# Side-chain chemistry at a minibinder interface with a *Fusobacterium* PF10083 protein

A surface that mixes hydrocarbon with charge poses a double problem: a binder must cover the nonpolar groups without stranding the charged ones away from water. The site studied here, on a PF10083 family protein from *Fusobacterium*, was a largely helical surface of this kind. Every structure and every verdict on binding came from computational prediction, not measurement.

Target sequence: MYPDKEEKIFILKSAICKKGHLQESILKSNEKCLNKFCQDCGSEIIDACPNCNSIIQGGTLKVKKEIDLYNTDFFNQRYYEKEYRIPTSYIPKYCHNCGKPYPWTEEFLNVYKETLSIALENKTELQNKIYSATEELVKNNFDLKSPVANFFKLLLNKTGDLAKDVVVNTLSSVASEQFLQFLVK

Starting 69-residue minibinder: NPGGRRITRRELRRMLAARRRRYRRRGVPHFKIRAAAVIAQAERRRENLSYDEMSALADEIFRRIAAVQ

Predicted structure:
Amino acid sequence: MYPDKEEKIFILKSAICKKGHLQESILKSNEKCLNKFCQDCGSEIIDACPNCNSIIQGGTLKVKKEIDLYNTDFFNQRYYEKEYRIPTSYIPKYCHNCGKPYPWTEEFLNVYKETLSIALENKTELQNKIYSATEELVKNNFDLKSPVANFFKLLLNKTGDLAKDVVVNTLSSVASEQFLQFLVK
Amino acid sequence: NPGGRRITRRELRRMLAARRRRYRRRGVPHFKIRAAAVIAQAERRRENLSYDEMSALADEIFRRIAAVQ
């Protein structure tokens, strides 16, 4: 009887500092990062959403049954479980369970809002529209096919060249090169 | 212009480089430092600012951006 060759896949958790520096991405749910503070910036390290306490999704755990070549013969096949921990470099922006922004995303959005208030002084309605559109774009990973992408481009055309430059340059830390080229074309 | 001549692009670049170093040493994230520098460059392009006027404005911009939580 052939063994079940089924591969089981589980999600591991990440430990990330509040400034968004990845510490580990292959922790099981009962494991902890050894360090409490980021060795690069000193910020507190978290492994769960501060709002709902669900894990920060990280890498992948694969569990396979493999033949034990030393203890297997034609009539007596033996197996053991082998685990493969696959890391990721991806830093999630929003909690998958509650939808709240992670601290590094929240800090970016707050800085972006302050940037708009300086660049578009006395244009509060335009600031709010640009900010709301930006939040949606961050959530959809700057999807060029989304209606909000076209709307955002139209909003930027109302801001004048200097404010547009500030917005585009501030977004360059989070948006793809393709999205940035879409805005300036 | 009672404040003096307009700050040059080179003078602004040097001024901003000094502020970037200072805020980086304090542990301010790179994206904040970049945002503050971009705003400061845009303000120099928009207004006819002397060196001293630009220095005061840059101090205020960096202070506001760095303070955002």

The binder engaged mainly through its second and third helices and adjoining loops. Each mutant was compared with the working design, the best obtained up to that point. Below, Lys19 and all residues numbered above 100 belong to the target.

## The surface around target Leu162

The Arg46Tyr mutant was predicted to bind far less well than the working design. In helix 2, Arg46 had rested against target Leu162, whereas the mutant could not be placed reliably. This background may have needed a flexible cation near the acidic surface.

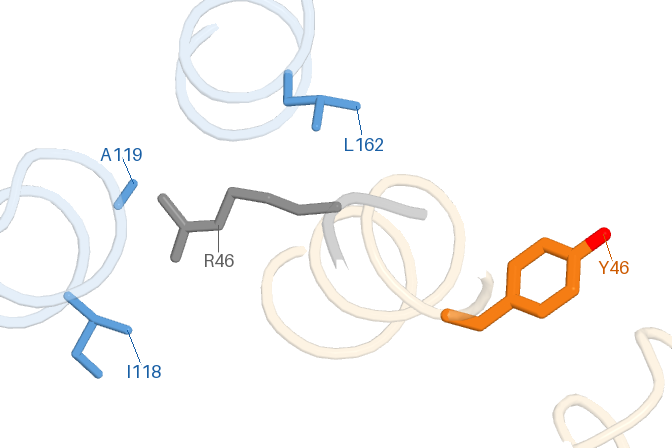
Arg46Tyr is overlaid on the earlier pose near target Ile118, Ala119 and Leu162, with the old side chain gray, the new orange and target residues blue. Dashes in these pictures mark polar contacts in a single prediction; the text follows the consensus of the predictions, so the two can differ.

Introduced into helix 2, Glu43Ile left the predicted affinity about the same and was not retained. Glutamate had only grazed target Ile118. Isoleucine reached Leu162, but binder Arg45 lost its contact there, suggesting an even exchange.

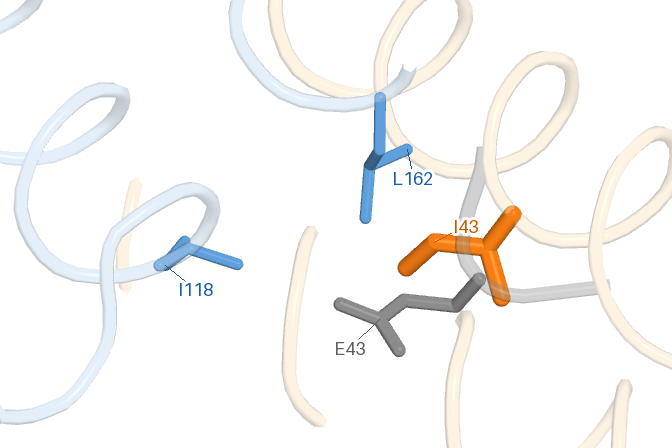
Glu43Ile is shown with target Ile118 and Leu162.

## The patch around target Val111

With Pro29Leu+Ile65Pro, modelled binding fell sharply. Pro29, in the loop before helix 2, had touched target Lys19, and Ile65 in helix 3 had lain against Glu114. No dependable complex emerged. Proline lacks the amide hydrogen that a helix uses, so it may have disrupted helix 3, although neither mutation was tested alone.

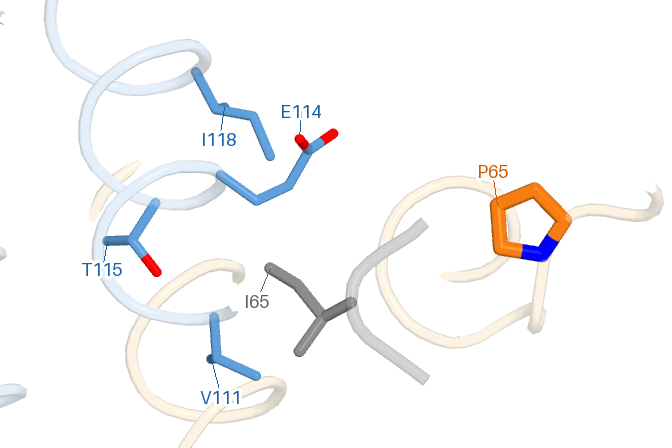
Ile65Pro is overlaid on the earlier pose beside target Val111, Glu114, Thr115 and Ile118.

Phe31Leu+Gln69Ser was predicted to make a looser binder. Phe31, early in helix 2, had covered target Glu107, Phe108 and Val111, while terminal Gln69 had formed a backbone hydrogen bond with Asn110. Loss of the broad aromatic face was a plausible cause, but the mutant's placement was uncertain and the two effects were inseparable.

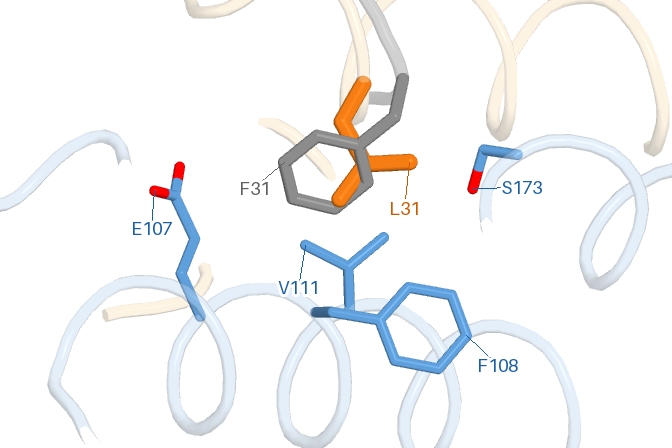
Phe31Leu is shown with target Glu107, Phe108, Val111 and Ser173.

## Helix 2 and target Asp165

Arg45Tyr left the working design much the better predicted binder. Arg45 had leaned on target Leu162 and formed a salt bridge with Asp165. Neutral tyrosine could not supply that charge pair, which may explain why no credible binding mode was found.

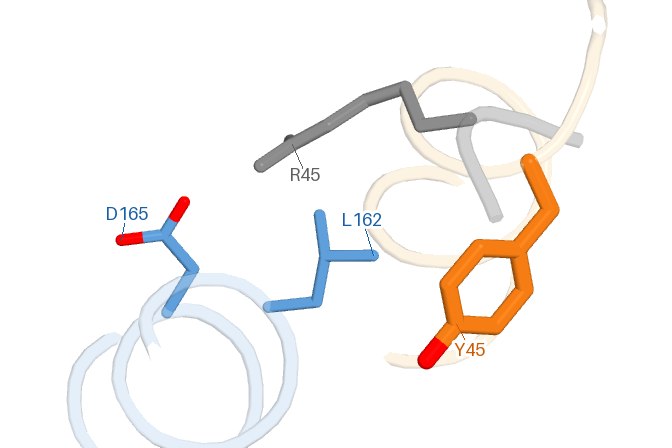
Arg45Tyr is overlaid on the earlier pose near target Leu162 and Asp165.

The Lys32Ser+Arg45Lys mutant greatly underperformed the working design in predicted binding. Lys32 had touched target Val111 and paired with Glu107, though near the like charge of Lys19. The mutant's own contacts were unresolved. Since position 45 stayed positive, either arginine's reach and shape mattered, or shortening residue 32 was costly, or both.

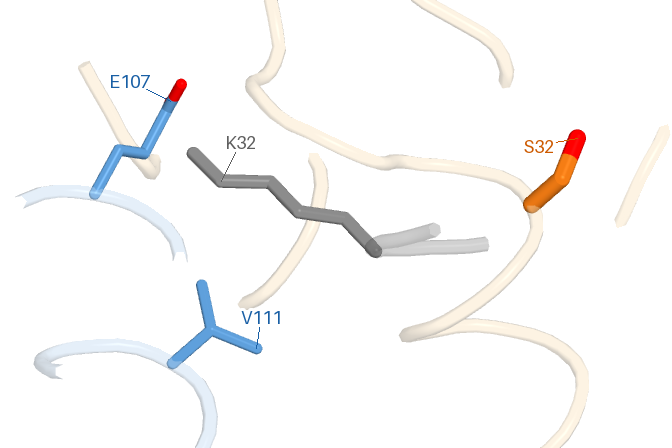
Lys32Ser is overlaid on the earlier pose near target Glu107 and Val111.

Ala35Gly+Ile39Val severely compromised the computed affinity. Midway along helix 2, Ala35 had skimmed target Thr115 and Thr170, and Ile39 had sat against Thr115 and Ile118. No trustworthy arrangement remained. Both mutations removed carbon and lowered helix propensity, so poorer packing and a floppier helix were both possible.

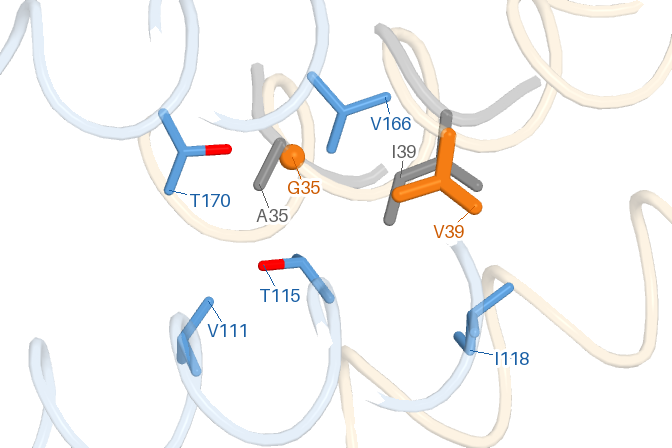
Ala35Gly+Ile39Val is shown with target Val111, Thr115, Ile118, Val166 and Thr170.

When Arg45Val was made, predicted binding dropped steeply, and the complex was poorly defined. Valine, like tyrosine, could not pair with target Asp165. Similar losses from such different side chains pointed to the missing salt bridge.

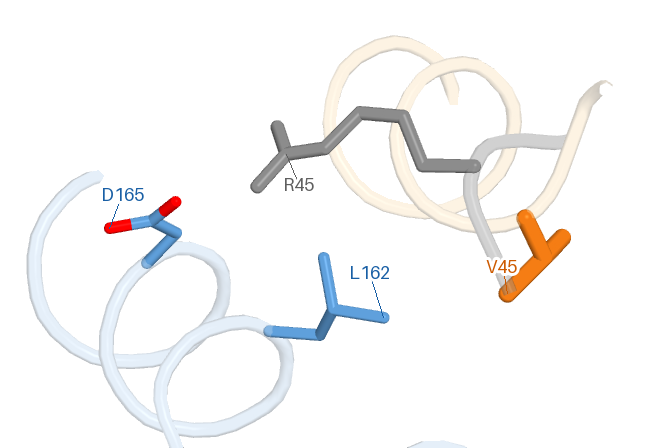
Arg45Val is overlaid on the earlier pose beside target Leu162 and Asp165.

Val38His+Glu43Tyr was predicted to make a tighter binder and became the working design. Val38 had contacted target Val166 and Asn169; histidine kept Asn169 and hydrogen-bonded to Asp165. Tyr43 lay against Leu162 and hydrogen-bonded to the Ile118 backbone. Binder Arg46 also gained contact with Asp161 and a salt bridge to Asp165. Rings bearing polar groups apparently suited this mixed surface, though neither could be credited alone.

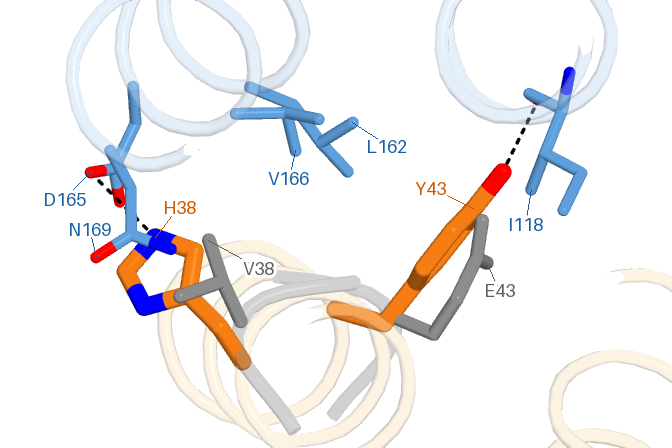
Val38His+Glu43Tyr is shown with target Ile118, Leu162, Asp165, Val166 and Asn169.

## The target helix from Glu107 to Ile118

After Tyr43Thr+Arg64Leu, the working design remained by far the stronger modelled binder. Threonine was probably too short to bridge target Ile118 and Leu162. In helix 3, leucine could reproduce neither Arg64's salt bridge with Glu114 nor its hydrogen bond to Ser117. Either loss might explain why the mutant lacked a convincing position.

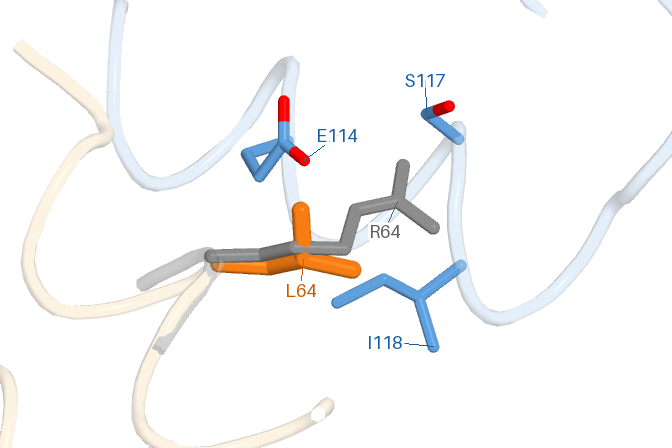
Arg64Leu is overlaid on the earlier pose near target Glu114, Ser117 and Ile118.

The Phe31Leu+Val68Ser mutant's predicted binding fell far short of the working design's. Leu31 kept phenylalanine's partners, but Ser68, in the terminal loop, lost target Asn110 and Val111 and touched only Glu114. The Lys32 salt bridge and Tyr43 hydrogen bond also disappeared. Thinner nonpolar cover over Val111 may have contributed.

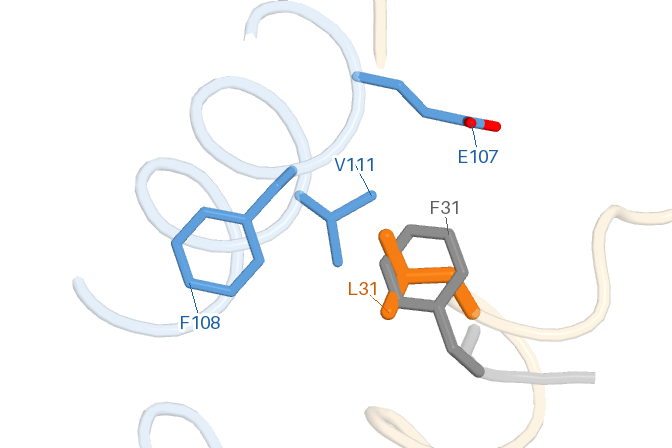
Phe31Leu is shown against target Glu107, Phe108 and Val111.

Introduced together, Ile39Tyr+Tyr43Met gave a much lower expected affinity. Ile39 had fitted among target Thr115, Ile118 and Val166, where tyrosine was perhaps too bulky, and methionine lacked Tyr43's hydroxyl. Without a reliable mutant complex, both explanations stayed tentative.

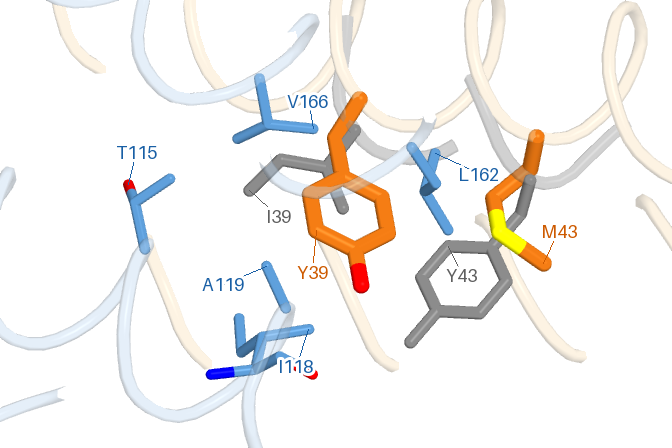
Ile39Tyr+Tyr43Met is shown with target Thr115, Ile118, Ala119, Leu162 and Val166.

## The length of helix 2 and the flanking loops

With Tyr43Glu+Arg45Asn, computed binding went down markedly. Glu43 lost the hydrogen bond to target Ile118 and scarcely reached Leu162, while Asn45 found no stable partner. Binder Arg46 also released Asp161 and its charge pairing, so both salt bridges to Asp165 were gone. A more negative helix probably suited these aspartates poorly.

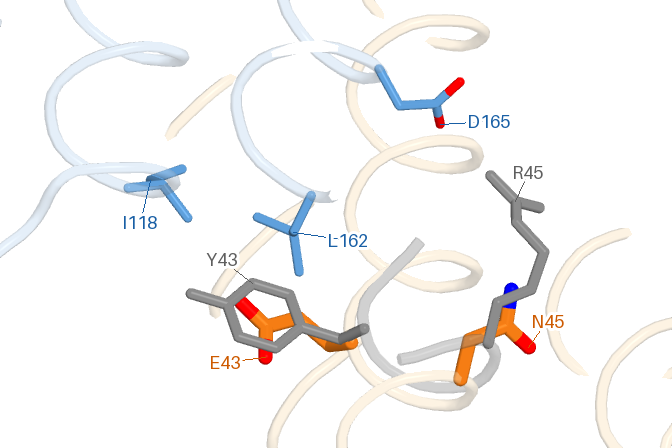
Tyr43Glu+Arg45Asn is shown with target Ile118, Leu162 and Asp165.

Pro29Ser was predicted to make a far tighter binder and was carried forward. The loop proline had only brushed target Lys19 and Glu107; serine settled against Lys19 and hydrogen-bonded to Glu107. The new bond, perhaps helped by a freer backbone, appeared to outweigh the loss of binder Lys32's salt bridge to that glutamate.

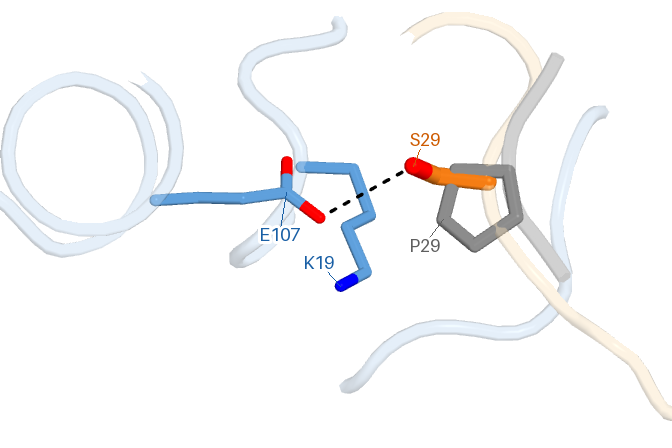
Pro29Ser is shown with target Lys19 and Glu107.

Once Ala35Ile+Arg46Tyr was introduced, the working design was outperformed in predicted binding, and both mutations were kept. Ala35 had hardly reached target Val111, whereas isoleucine pressed against Val111 and Thr170. Tyr46 retained contact with Asp161, Leu162 and Asp165 without the salt bridge. Binder Arg34 gained a hydrogen bond to Asn169, and binder Glu47 reached Leu162. Because Arg46Tyr alone had fared badly in the starting design, either Ile35 compensated for it or the intervening mutations had made tyrosine acceptable.

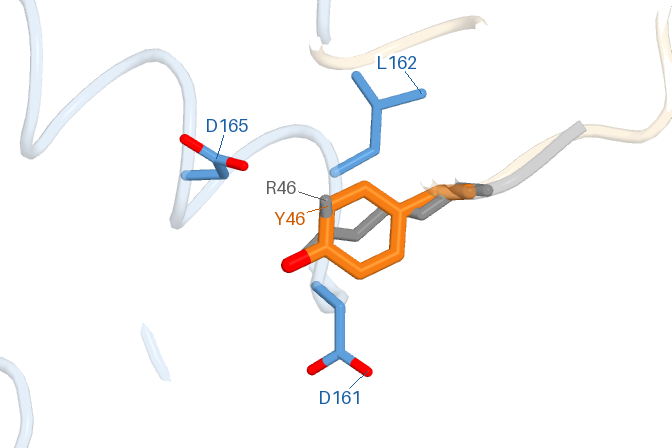
Arg46Tyr is shown with target Asp161, Leu162 and Asp165.

The Tyr46His+Val68Tyr mutant underperformed the working design in modelled binding. His46 kept tyrosine's partners and added a hydrogen bond to target Asp165, but Tyr68 lost Val111, and binder Arg34 lost its bond to Asn169. As with Val68Ser, uncovering Val111 was a possible cause, though not an isolated one.

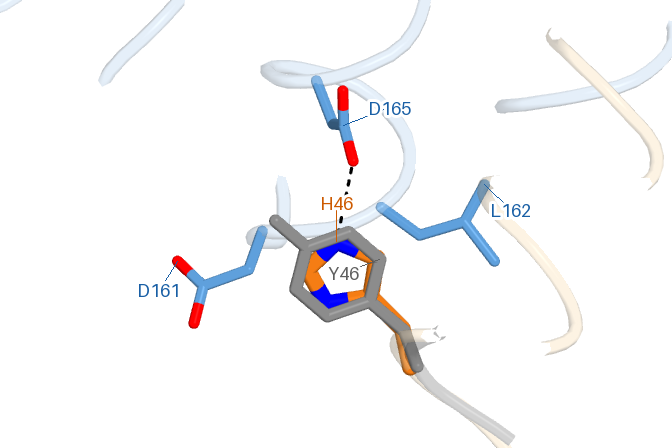
Tyr46His is shown with target Asp161, Leu162 and Asp165.

## The interface as a whole

The best design carried Pro29Ser+Ala35Ile+Val38His+Glu43Tyr+Arg46Tyr and was predicted to bind far better than the start, through a confidently modelled interface.

Final sequence: NPGGRRITRRELRRMLAARRRRYRRRGVSHFKIRIAAHIAQAYRRYENLSYDEMSALADEIFRRIAAVQ

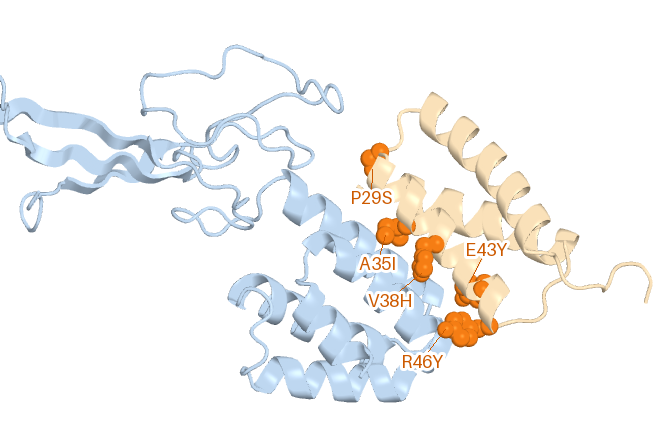
The final complex is shown with the target pale blue, the binder pale orange and side chains that differ from the start as orange spheres.

The predictions favored a nonpolar core, with binder Phe31, Ile35, Ile39, Ile65 and Val68 covering the target around Val111 and Ile118. Around it they favored hydrogen-bond donors: Ser29 for target Glu107, His38 for Asp165 and Tyr43 for the Ile118 backbone. Arginine was preferred at binder position 45, opposite Asp165, and less certainly at 64, opposite Glu114. The evidence was most direct for Ser29 and Arg45, while tyrosine at 46 depended on its background. Changes to avoid were removing the charge at 45 and, judging from paired mutations, placing proline or glycine within the helices, shrinking Phe31, or replacing Ile39, Tyr43 or Val68.